Researcher: The site on our target, the signal transduction histidine-protein kinase BarA, has a lysine on one helix, ringed by polar side chains from the nanobody. These are the sequences.

Target: MTKKRVLIIDDDARNIFALSATLRARSFECVSCLSAEEALKILSTDDAIDAILIDMMMPDIDGYEAIPMIKKIPLREQTYIVSVTAQAMMGDREKCLEAGADDYISKPVDVDKLLDSLRNI

Starting nanobody: QVQLVESGGGLVQSGDSLRLSCTASGRTSSIIGMGWYRQAPGKRRELVADIFIHGITIYADSVKGRFTISRDNTKDTVYLQMNSLKPEDTAVYYCNALRGRSGREYWGKGTQVTVSS

Predicted starting complex, target first:
Amino acid sequence: MTKKRVLIIDDDARNIFALSATLRARSFECVSCLSAEEALKILSTDDAIDAILIDMMMPDIDGYEAIPMIKKIPLREQTYIVSVTAQAMMGDREKCLEAGADDYISKPVDVDKLLDSLRNI
Amino acid sequence: QVQLVESGGGLVQSGDSLRLSCTASGRTSSIIGMGWYRQAPGKRRELVADIFIHGITIYADSVKGRFTISRDNTKDTVYLQMNSLKPEDTAVYYCNALRGRSGREYWGKGTQVTVSS
């Protein structure tokens, strides 16, 4: 069985390292990038990406702009997207879902909630 | 809201060029991308090209190298330069605009492009 591949989009390498370590320990493959622009380049290829974890607060192109752009890429309309954002406040989840995210996880990332979000990809 | 008006369609010969334009009006400040889709008879609507506010462009494989999307300095008008046209490019071309944050899309009424052999 082929491992599921997760693209991690976050402008902080420490967050990428932590998420990558967590996911690799659970038999996921990880691809990572430091910006939405870099992510759009990766996603415009034929690379197999089963899910996307995207930090909502990034410079230049934030997650709220990036998610609709990703959904416009051929073959990416149905790619599973999990928003990762600071603090679970009322309204933040709804904004992520309105932008097109399939799920939402607040920081600091709870490993059990992350794995639960990814169980059906 | 946002209204989109296309122009520039027509009947041309295979190998010719054509330039489409689309002008947006209304509440355009939150539009993060504009582009073109096309629909041939009996086929589904498909992406042709998009240009986003940060200059990032996306093209369908079938038009790469022949079509170029651009926008004017005001960002309310986008153009599709279509070179080396083929009969397979015959379709109604629709302008599309993408609103940030919500992902809402707006559509023009379309302009016909017909390429005869």

How do the two meet?

Modeller: With each chain numbered sequentially, not by an antibody scheme, that lysine is the target's K72. It forms salt bridges with the binder's D50 and E105 and hydrogen bonds with its Y37 and N96, while binder I32, F52 and L98 cover nearby parts of the helix. All structures and outcomes here are computed, not measured: each effect comes from comparing how a model rates the predicted interfaces.

Researcher: Each design mutates the running best, initially the starting nanobody. What does I53Y/H54N/L98Y do, across CDR2 and CDR3?

Modeller: It ranks far worse. Originally I53 grazes the target's E65, H54 meets its D60 backbone and I61, and L98 rests against its P68 and K72. The model cannot place the mutant reliably, and no single mutation can be blamed.

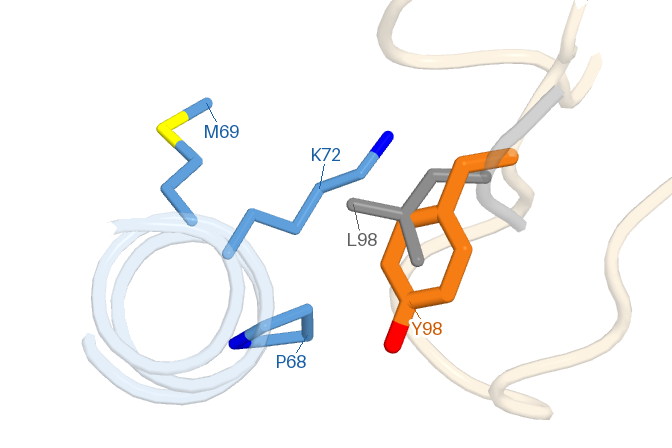
L98Y near target P68, M69 and K72, with the old side chain gray, the new one orange and target residues blue. Here and below, any dashes link polar atoms that lie close in one sampled model; a bond that most other predictions lack is treated as absent in the text.

Researcher: And E105A, in CDR3?

Modeller: That is a predicted loss, with an uncertain binding geometry. Alanine cannot keep the salt bridge to target K72, which suggests that the lysine benefits from both its acidic partners.

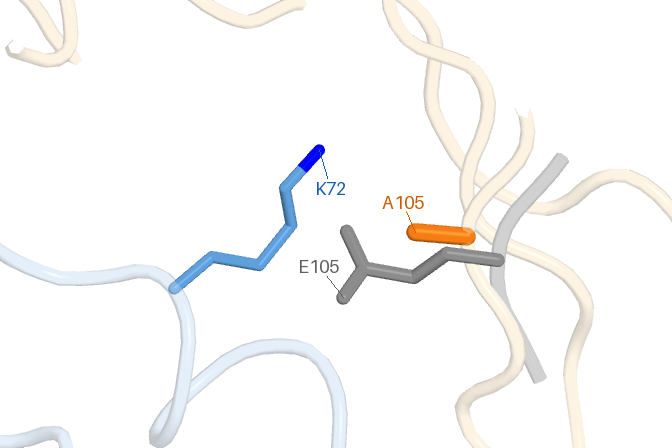
E105A beside target K72.

Researcher: What about S102T, in the same loop?

Modeller: It scores above the start and becomes the running best. Serine only brushes the target's E98 and A99, whereas threonine settles against E98, probably helped by its extra methyl group.

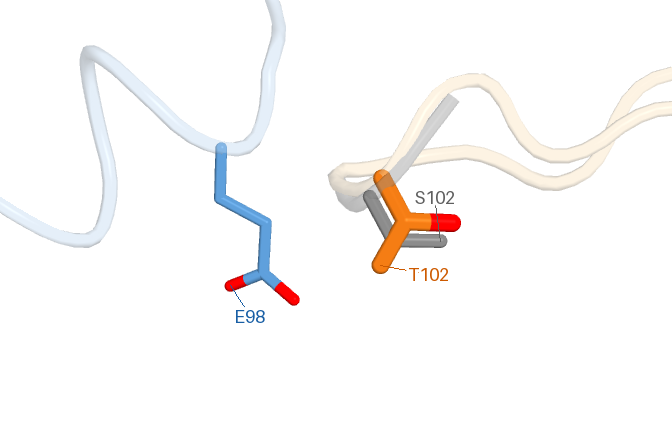
S102T beside target E98.

Researcher: How does F52L fare in CDR2?

Modeller: It brings a large predicted loss. Phenylalanine lies against the target's M69, and with leucine the model finds no dependable arrangement. Leucine is hydrophobic too, so the ring's size and flat face may be what matters.

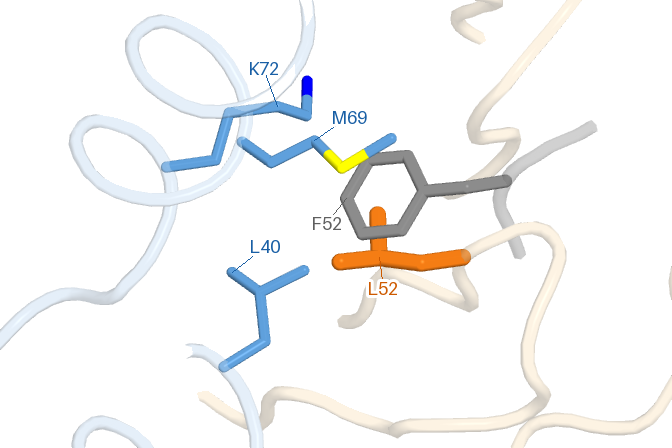
F52L with target L40, M69 and K72.

Researcher: And H54Y, further along CDR2?

Modeller: It ranks about level, so the running best stands. Histidine contacts the target's I61; tyrosine adds D60, and binder I53 reaches target M69. Those extra contacts bring no evident benefit.

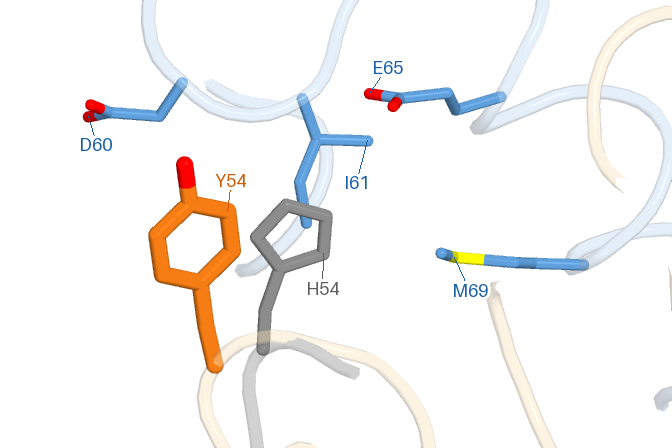
H54Y with target D60, I61, E65 and M69.

Researcher: What happens with G100A in CDR3?

Modeller: A predicted gain, and it is carried forward. Glycine has no consistent contact, while alanine lightly touches the target's Y64 and E65, and binder I53 and L98 both gain contact with target M69. Alanine may steady the loop by restricting its backbone.

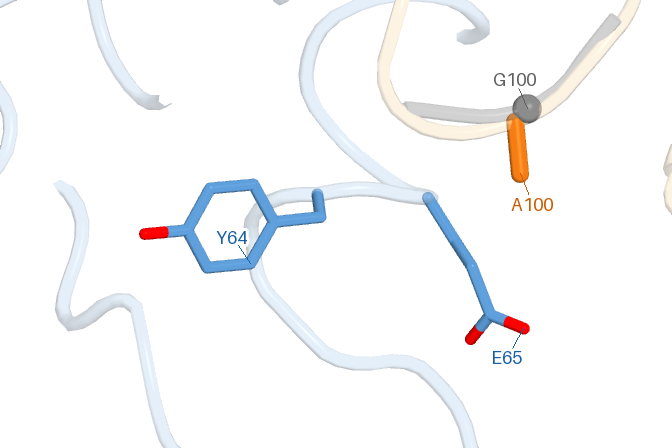
G100A near target Y64 and E65.

Researcher: What does H54R do?

Modeller: It ranks better and joins the running best. Where histidine meets the target's I61, arginine lies along both D60 and I61. Tyrosine reaches the same pair without a gain, so positive charge beside this acidic loop is a plausible advantage.

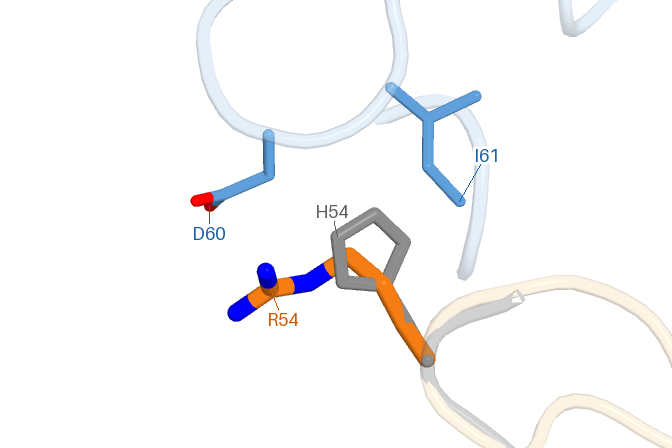
H54R beside target D60 and I61.

Researcher: And I53W, next door?

Modeller: By the model, that design is far less likely to bind. Isoleucine fits against the target's E65 and M69, but tryptophan holds no stable contact. Binder R54 shifts from target D60 to a salt bridge with E65, and binder I32 and I56 lose contacts. The bulky ring seems to displace its neighbours.

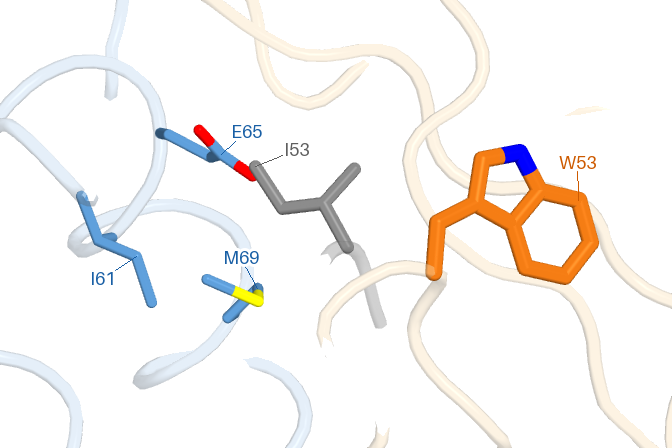
I53W with target I61, E65 and M69.

Researcher: How about D50S/L98P/G103D, in CDR2 and CDR3?

Modeller: It scores far below the running best. Serine gives up the salt bridge to target K72, and proline keeps K72 but loses P68 and M69. D103 gains a backbone hydrogen bond to target E98, yet binder R101 loses its bond to A99 and T102 leaves E98. The individual effects cannot be separated.

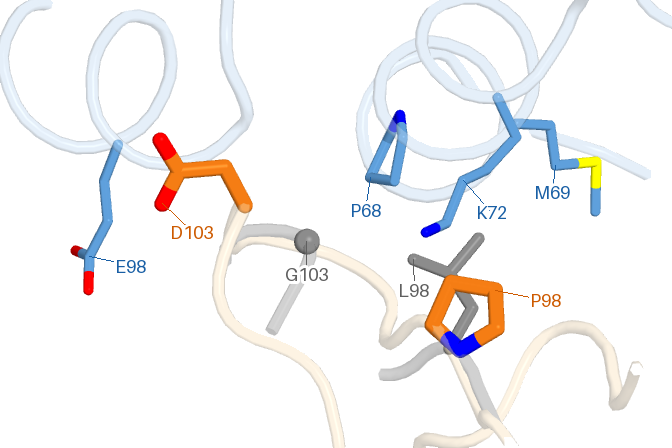
L98P and G103D with target P68, M69, K72 and E98.

Researcher: What about L98F alone?

Modeller: The predicted loss is large. Phenylalanine touches the same target residues as leucine, P68, M69 and K72, but the binder's D50 loses its salt bridge to K72 and its Y37 no longer rests against that lysine. The ring probably crowds the lysine's partners.

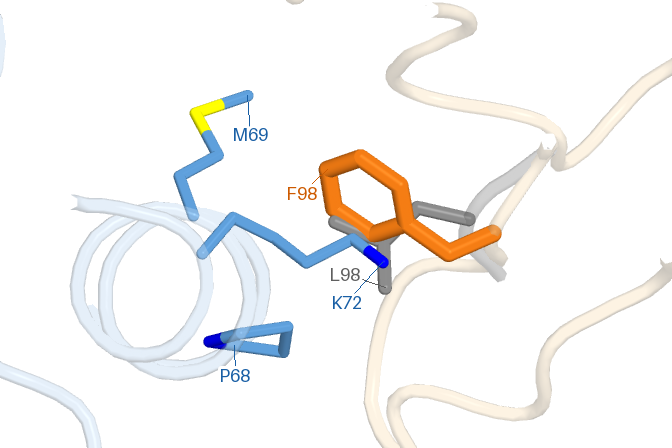
L98F against target P68, M69 and K72.

Researcher: And I56H, in CDR2?

Modeller: It ranks far worse. Isoleucine sits against the target's E37 and L40; histidine keeps L40 but trades E37 for K41, and binder I53 loses target M69. A polar ring appears to suit this patch less than a branched hydrophobic side chain.

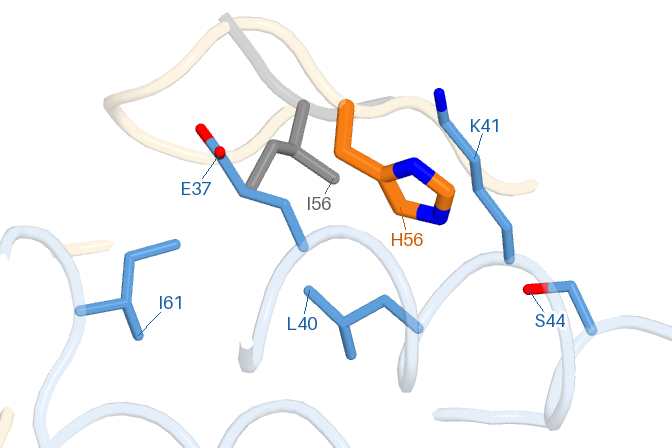
I56H with target E37, L40, K41, S44 and I61.

Researcher: What comes of I32H/F52L/A100V, one mutation in each CDR?

Modeller: A large predicted loss, with no trustworthy placement. It alters I32 and F52, which both cover the target's M69, and enlarges A100 beside its Y64 and E65. F52L alone already ranks far worse, so this says little about the other two.

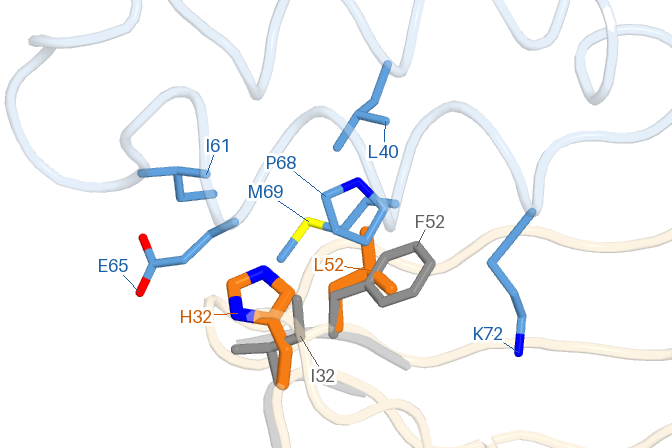
F52L and I32H, with the variant laid onto the earlier design's pose, near target L40, I61, E65, P68, M69 and K72.

Researcher: And A100Y?

Modeller: It falls far below the running best. Tyrosine turns alanine's light touch on the target's Y64 and E65 into fuller contact and hydrogen-bonds to its D62. However, binder R101 loses both its backbone hydrogen bond and its packing with Y64, which apparently outweighs the additions.

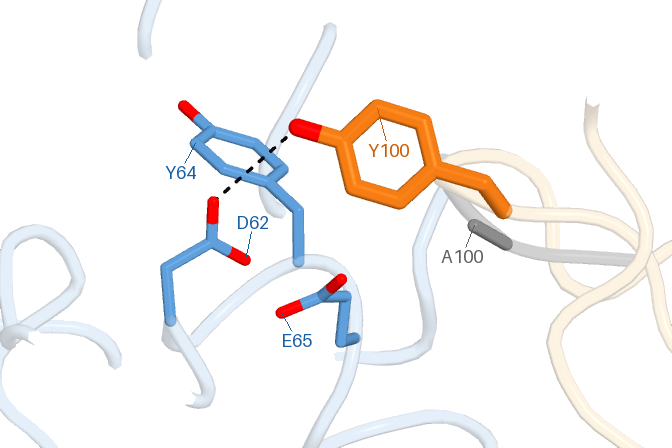
A100Y with target D62, Y64 and E65.

Researcher: What does T102S do at this stage?

Modeller: It ranks worse. Returning to serine reduces the contact with target E98 to a graze, again suggesting that threonine's methyl group is useful.

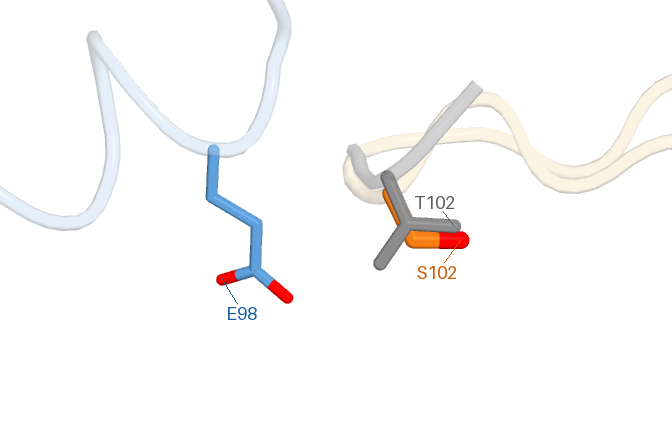
T102S beside target E98.

Researcher: How does R101I fare in CDR3?

Modeller: The model makes it much less likely to bind. Arginine lies against the target's Y64, and its backbone hydrogen-bonds to those of Y64 and A99. Isoleucine keeps only the bond to Y64, perhaps because branching so near the backbone distorts the fit.

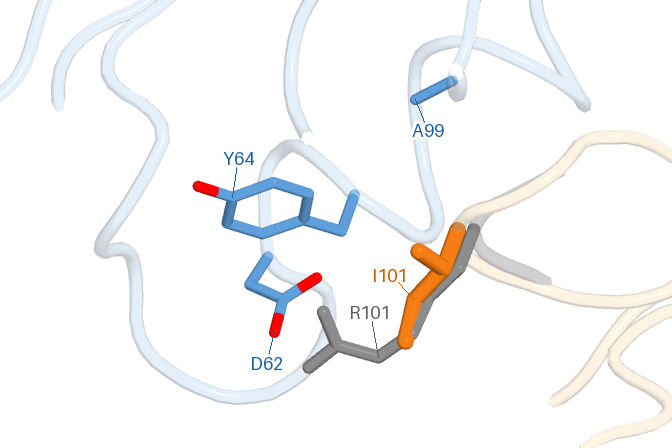
R101I with target D62, Y64 and A99.

Researcher: And G55D/I58L/R101H, in CDR2 and CDR3?

Modeller: It scores above the running best, and all three mutations are carried forward. Histidine preserves arginine's backbone bonds and its packing with target Y64, and leucine meets target I73 as isoleucine does. Position 55 has no lasting contact either way. Binder F52 gains contact with target K72, but the contacts don't reveal which mutation helps.

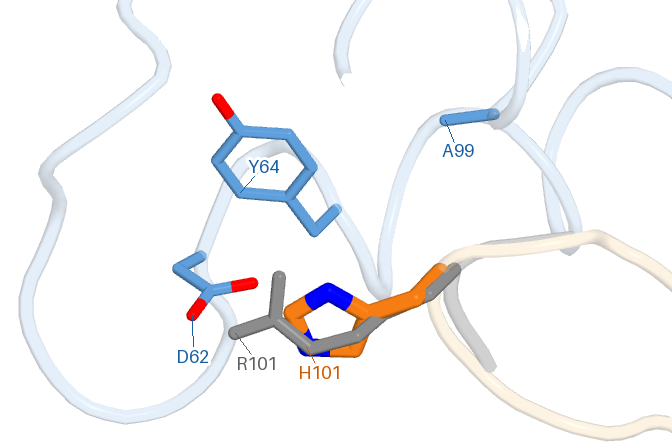
R101H with target D62, Y64 and A99.

Researcher: What about I32W, in CDR1?

Modeller: That gives a large predicted loss. Isoleucine nestles against the target's E65 and M69, whereas the tryptophan design cannot be placed with confidence. The space is probably too tight for a double ring.

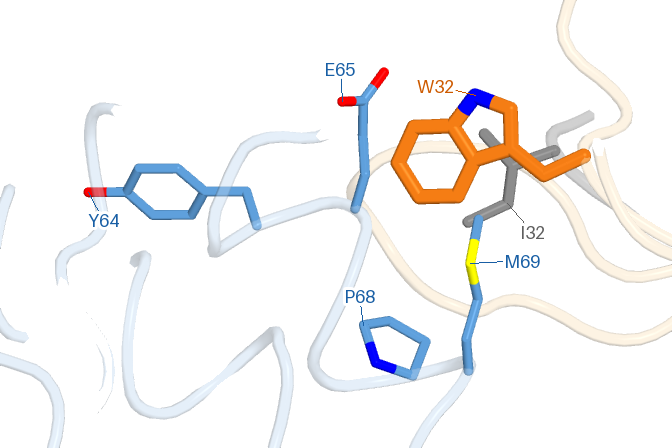
I32W with target Y64, E65, P68 and M69.

Researcher: And F52I/R54P/L98V, across CDR2 and CDR3?

Modeller: It ranks far worse, and its pose is uncertain. It shrinks F52 and L98, both in contact with the target's M69 and K72, and removes R54, which by now forms a salt bridge with target D60. Any of these could contribute.

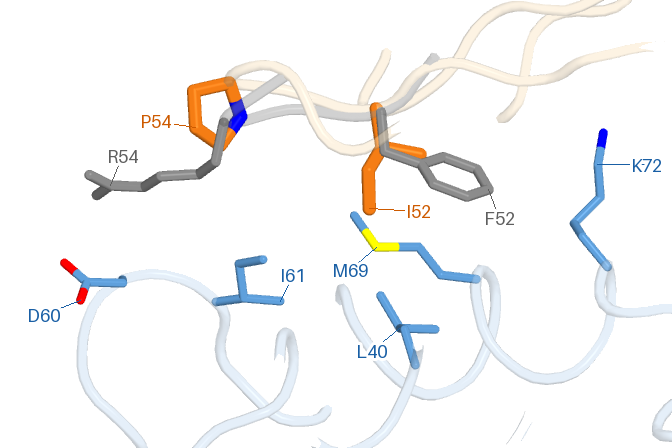
F52I and R54P, with the variant laid onto the earlier design's pose, near target L40, D60, I61, M69 and K72.

Researcher: Which design is best overall?

Modeller: The one carrying H54R/G55D/I58L/G100A/R101H/S102T. It ranks far better than the start, and its predicted interface is confident.

Final nanobody: QVQLVESGGGLVQSGDSLRLSCTASGRTSSIIGMGWYRQAPGKRRELVADIFIRDITLYADSVKGRFTISRDNTKDTVYLQMNSLKPEDTAVYYCNALRAHTGREYWGKGTQVTVSS

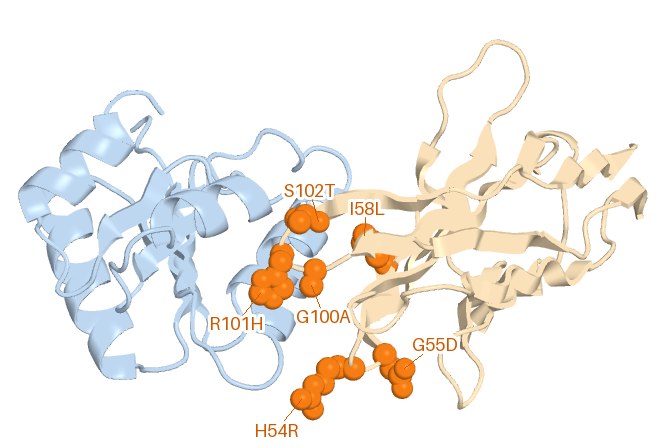
The whole final complex, with the target pale blue, the binder pale orange and side chains that differ from the start as orange spheres.

Researcher: So what does this target want from a binder?

Modeller: The predictions favor surrounding the target's K72 with acids at binder positions 50 and 105 and hydrogen-bonding partners at 37 and 96. Around the target's M69, they favor closely fitted hydrophobic side chains: isoleucine at 32 and 53, phenylalanine at 52 and leucine at 98. Binder I56 covers target L40, and arginine at 54 suits the acidic D60 loop.

In CDR3, they favor alanine at 100, threonine at 102, and a residue at 101, such as histidine or arginine, that lies against target Y64 while keeping backbone bonds to Y64 and A99. They disfavor large rings at 32, 53, 98 and 100, leucine at 52, histidine at 56 and isoleucine at 101. Above all, avoid new contacts that come at the expense of the K72 salt bridges or those backbone bonds.